# Edits to a minibinder against a Halomonas AbiEii/AbiGii toxin family nucleotidyl transferase

Target sequence: MFTRPHHKAIEAILNKFDPDFLRDSNILFGGGTRIALELHEFRESVDIDLFCIGKEAYRAARSTVTNISLGKLLRQGEKLPLWDNRDIRADRDAIRALLDGPERPIKLEIINFANDGLMPDTQQTYFPIPCVNHEGCFATKLTANADR

Starting minibinder, 93 residues: DDEIEVYIKSLNKDITKAEFGVKVNDKELKGSIDLNSSKGIKVSGGSEAKFDKKEEEATVEFAGHKIVLEFARKYKQVHAYVDNEFKQAFEPQ

Folding the sequences together gives this model.
């Protein structure tokens, strides 16, 4: 159970996702937010990063996302709390959305990670959806480069 | 700003063959994609076009723009991007 307001909002959003669709499509929750939440909320985080591992994973996400809906990425009947009703945007690198948060928007990124190097955390029971292992979470932060 | 339209005239149910076109203002390129042919793609005129059989992806450079058609066959769609931005998903029929 998270104590920070933004982490509670992130928890609520993560619970909207269909874990079976994510697992079957090879889409994993990762990045700094996954680490911060699991390691006692050592910092406030406002991003949700989902990594589409391999070419077919991003195509799976792209096939069900519209400008207002994540489609099958969410559990049946669930809806995104889009901040200020802004459209979901997509390019070849990511699907991006801004979601309602308690003080400021929460950024959702569903990232085309064509490399097959990220591995699932098969031992975690803390989150309701598949996760990148801790090594992969740190590696993706280290290899991120705005200039490429 | 240019007016850009990507369209698919025909797309078979197996997502292996498509007839498509790209309009940029008053200019038009027409082409065909066949995943089973040796070249994979044919386009009108002198436009640059490539087909990557491993990625099942066509790239066309036309009138100063880069068009990508991804054949997402597992999901029975072709995904169109113009200058990296997603434009449209196409389905058979």

The site comprises a target helix (K55, E56, Y58, R59, A60, R62, S63) and a strand running into a loop (A90 to D93). The binder faces it with strands 6 to 9 and nearby loops. All structures and outcomes here are computed predictions, and none has been confirmed by experiment.

Each mutant is compared with the working design, the best so far. Residues belong to the binder unless marked as the target's.

## F86L

F86L ranks far lower than the starting design. F86, on strand 9, lies against target R62 and A90 and pairs its backbone with the latter. Leucine keeps these contacts, but the interface shifts elsewhere. Although E70 gains packing against target R59, V68 and A72 lose theirs against target R92 and R59, and Y75 loses its hydrogen bond to the target E56 backbone. The ring may help seat the whole sheet.

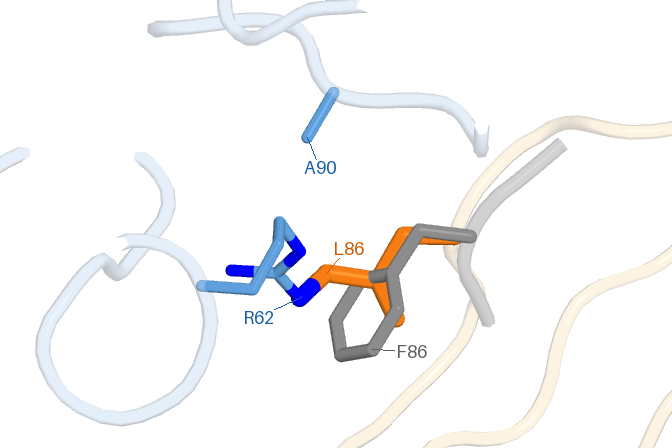
F86L beside target R62 and A90, with the old side chain gray, the new one orange and target residues blue. The close-ups each come from a single predicted structure, whose polar contacts are dashed; only those that persist from model to model count as bonds in the text.

## K54W/Q77L/H79E/F86W

K54W/Q77L/H79E/F86W ranks much lower and cannot be placed reliably on the target. In the working design, K54 hydrogen-bonds through its backbone to target K55, while Q77 and H79 on strand 8 together cover target R59, R62 and S63. Disturbing this helix contact or enlarging residue 86 could each be responsible.

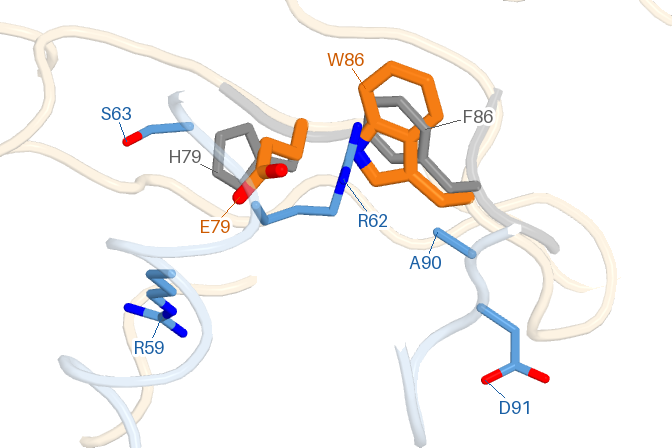
F86W and H79E laid onto the earlier pose, with target R59, R62, S63, A90 and D91.

## V68T

V68T leaves the rank about the same and is not kept. Valine and threonine are similar in shape, and both rest against target R92 from strand 7. The added hydroxyl appears to be tolerated without benefit.

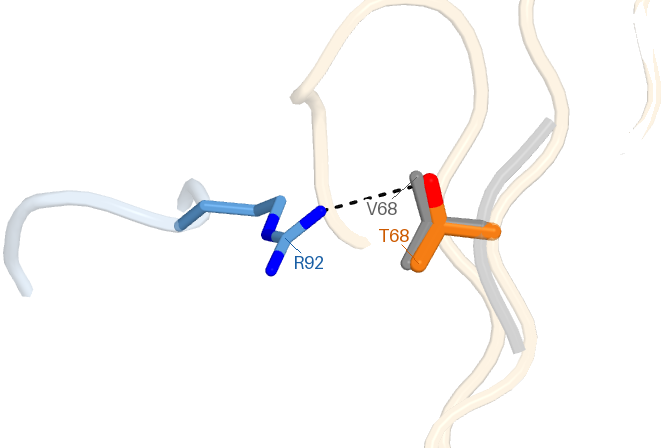
V68T beside target R92.

## E57M/E70I/E85D/F86I

The mutant E57M/E70I/E85D/F86I ranks far lower, with no dependable binding mode predicted. It removes the carboxylates that link E57 to target R92 and E70 to target R59 and R92. It also shortens E85, the partner of target R89, and removes the F86 ring. Losing acids opposite these arginines is a plausible cause, though the effects are not separated.

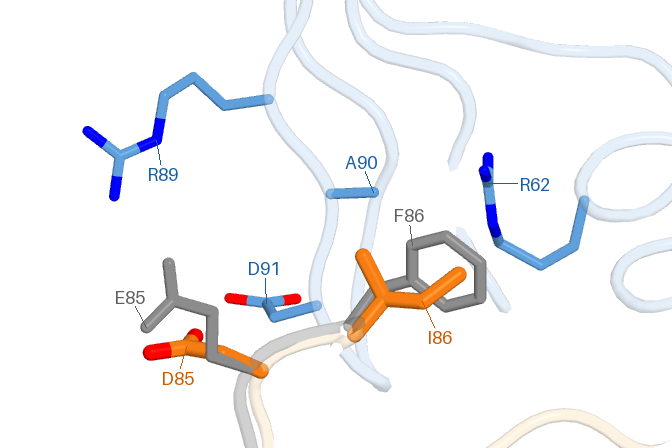
F86I and E85D laid onto the earlier pose, with target R62, R89, A90 and D91.

## F86I

On its own, F86I ranks lower. Isoleucine still touches target R62 and A90, but the backbone hydrogen bond to the latter disappears. Neither aliphatic replacement matches phenylalanine, suggesting a preference for its flat ring. The contacts do not explain why leucine, which keeps that bond, fares worse.

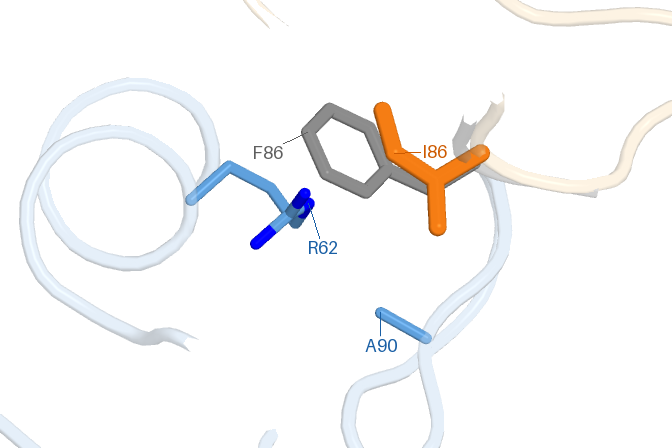
F86I beside target R62 and A90.

## Y75L

Y75L ranks far lower. From its loop, tyrosine spans target R59, A60 and S63 and hydrogen-bonds to the target E56 backbone. With leucine, the binder's placement becomes uncertain, probably because this side chain offers neither the broad ring nor the hydroxyl.

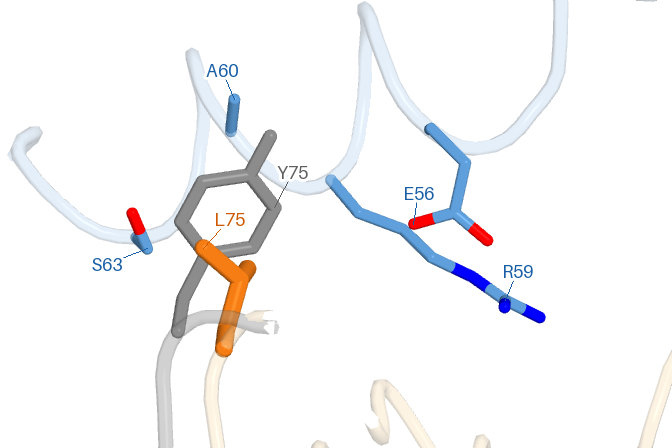
Y75L with target E56, R59, A60 and S63.

## D1E/G46A/E55D/K66E

D1E/G46A/E55D/K66E ranks higher and becomes the working design. Loop residue 55 keeps its backbone hydrogen bond to target R59 and, as aspartate, adds packing and a salt bridge with target K55. E57 also pairs with that lysine, while the hydrogen bonds from K54 to target K55 and from Y75 to target E56 are lost.

Positions 1, 46 and 66 make no persistent target contact before or after, although K66E makes the binder more negative, which may suit this basic site. No single edit can be credited.

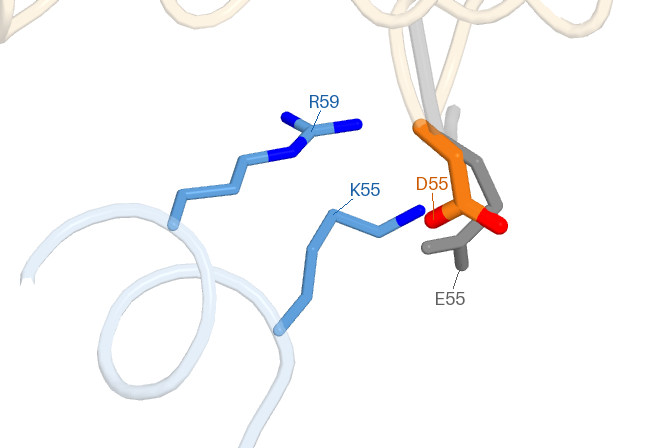
E55D with target K55 and R59.

## E70L/F71R/E85I/F86H

With E70L/F71R/E85I/F86H, the design ranks much lower and the modelled complex is unreliable. F71 only grazes target R59, as E85 does target A90 and D91. The likelier costs are the E70 salt bridges and the F86 packing, although arginine at 71 could also disturb the binder's fold.

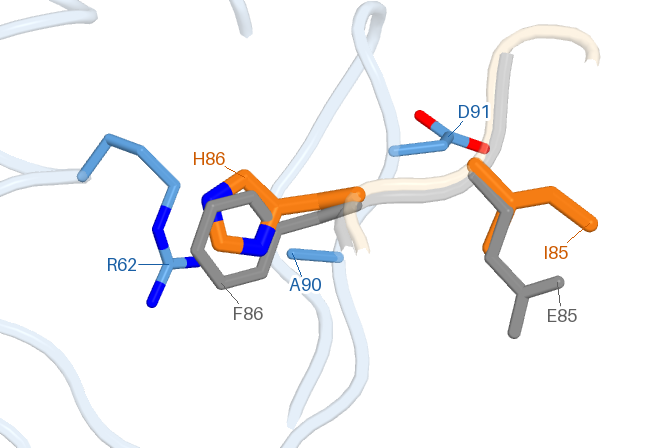
F86H and E85I laid onto the earlier pose, with target R62, A90 and D91.

## E70S

The single edit E70S ranks far lower and leaves the binder's position unresolved. In the working design, this strand 7 glutamate bridges target R59 and R92, linking the two halves of the site. Serine presumably lacks the charge and reach to do so. Loss of E70 may therefore also contribute to the results of the earlier combinations that replace it.

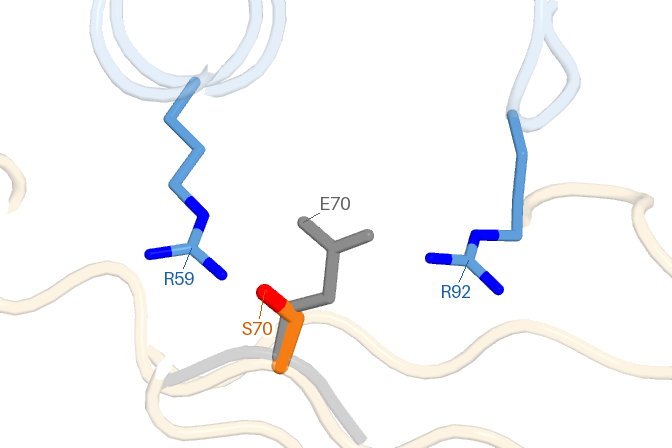
E70S laid onto the earlier pose, with target R59 and R92.

## R73P

R73P ranks higher and is carried forward. The loop arginine has no lasting target contact, and proline only brushes target R59. Elsewhere, binder E56 gains a salt bridge to target R59, despite approaching the like-charged target E56, and E70 gains packing against the same arginine. The salt bridges from D55 and E57 to target K55, and from E70 to target R92, are lost.

Proline may stiffen the loop, and removing a positive charge may ease the approach to target R59.

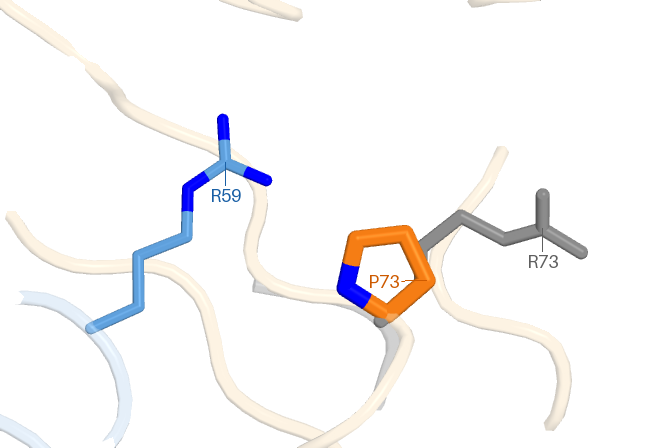
R73P beside target R59.

## D55E/E56V/E70Y/K74R

D55E/E56V/E70Y/K74R ranks far lower than the new working design and yields no trustworthy placement. Both acids that pair with target R59, binder E56 and E70, are replaced, a likely cost given the E70S result. The reversal at 55 and the edit to K74, which skims target E56, preserve charge, but their effects are not isolated.

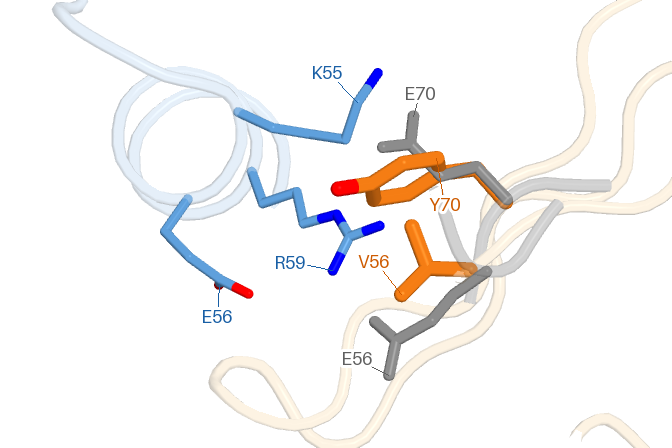
E70Y and E56V laid onto the earlier pose, with target K55, E56 and R59.

## I41L/E56D/V68T/E85R

I41L/E56D/V68T/E85R also ranks far lower. On strand 6, aspartate 56 loses the salt bridge to target R59, perhaps through shorter reach, and no longer sits near target E56. Residue 41 remains without steady contact, while 68 still lightly touches target R92, and 85 target A90 and D91. The lost bridge and the charge reversal at 85 are both candidate causes.

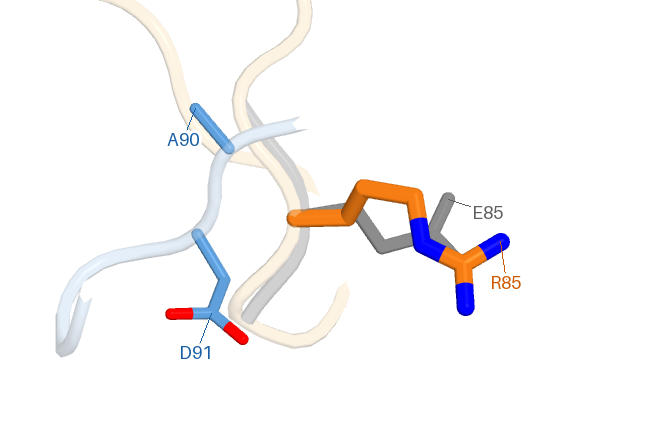
E85R beside target A90 and D91.

## F86E

F86E ranks much lower. Glutamate retains the backbone pairing with target A90 but no longer packs against it, and it touches target R62 without forming a salt bridge. A72 and H79 lose their packing with target R59, and Y75 loses the bond to target E56 that the working design has regained. As with leucine, losing the ring seems to unsettle other parts of the interface.

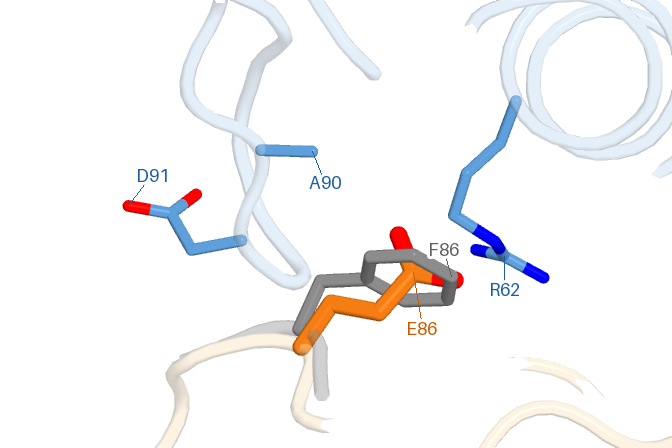
F86E with target R62, A90 and D91.

## D55Q/F71N/Y75K/Y81W

The combination D55Q/F71N/Y75K/Y81W ranks far lower, and its docking is uncertain. In the working design, D55 and F71 make backbone hydrogen bonds to target R59, Y75 covers the helix, and Y81 on strand 8 rests against target D91 and R92. Losing the Y75 ring could be enough, judging by Y75L, but the other edits may contribute.

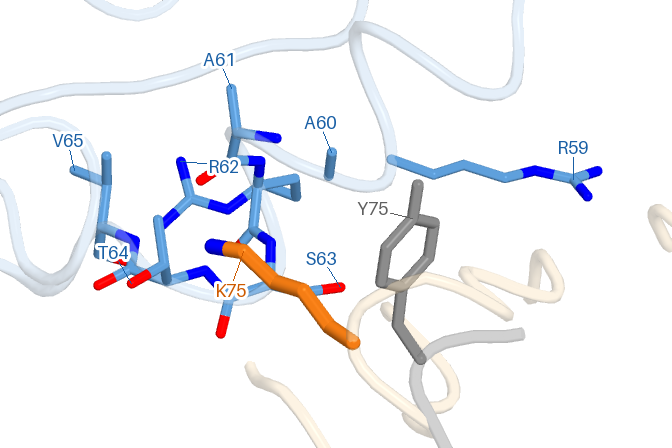
Y75K laid onto the earlier pose, with target residues R59 through V65.

## V68T

V68T ranks about level with the working design and is not adopted. Either side chain now makes only glancing contact with target R92, consistent with a peripheral position.

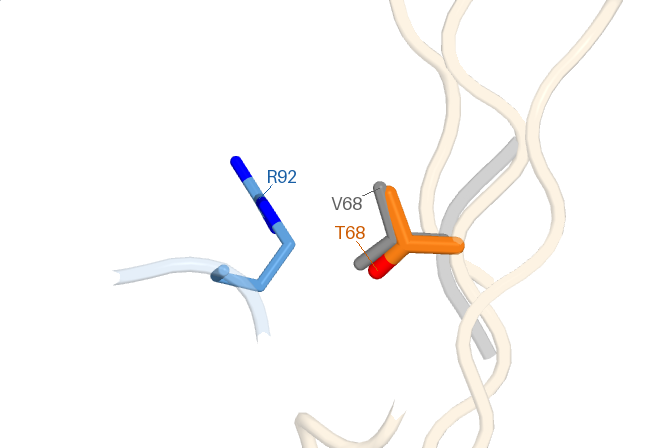
V68T next to target R92.

## D1E/G46A/E55D/K66E/R73P

The best design overall carries D1E/G46A/E55D/K66E/R73P. It ranks far higher than the start, and its interface is predicted with confidence.

Final sequence: EDEIEVYIKSLNKDITKAEFGVKVNDKELKGSIDLNSSKGIKVSGASEAKFDKKDEEATVEFAGHEIVLEFAPKYKQVHAYVDNEFKQAFEPQ

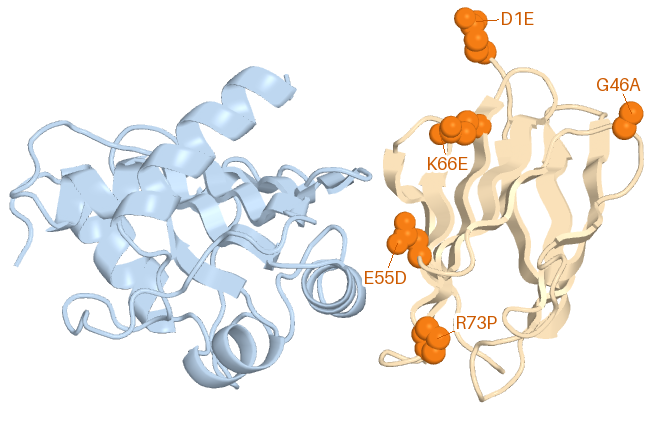
The whole final complex, with the target pale blue, the binder pale orange and side chains that differ from the start as orange spheres.

## What this target wants from a binder

The predictions favor acidic side chains facing the target's arginines, with binder E56 and E70 at target R59 and E57 at target R92. They also favor tyrosine at 75 across the helix and phenylalanine at 86 against target R62 and A90. Single edits support E70, Y75 and F86 most directly.

Q77 and H79 add packing and hydrogen bonds at target S63, Y81 covers target D91 and R92, and N84 pairs its backbone with target R92, though none is tested alone. Proline is preferred to arginine at 73, whereas D55 is supported only as part of a group. Position 68 accepts valine or threonine.

The predictions disfavor removing the carboxylate at 70, replacing the rings at 75 or 86 with aliphatic side chains, and placing an acid at 86, even with a target arginine next to it.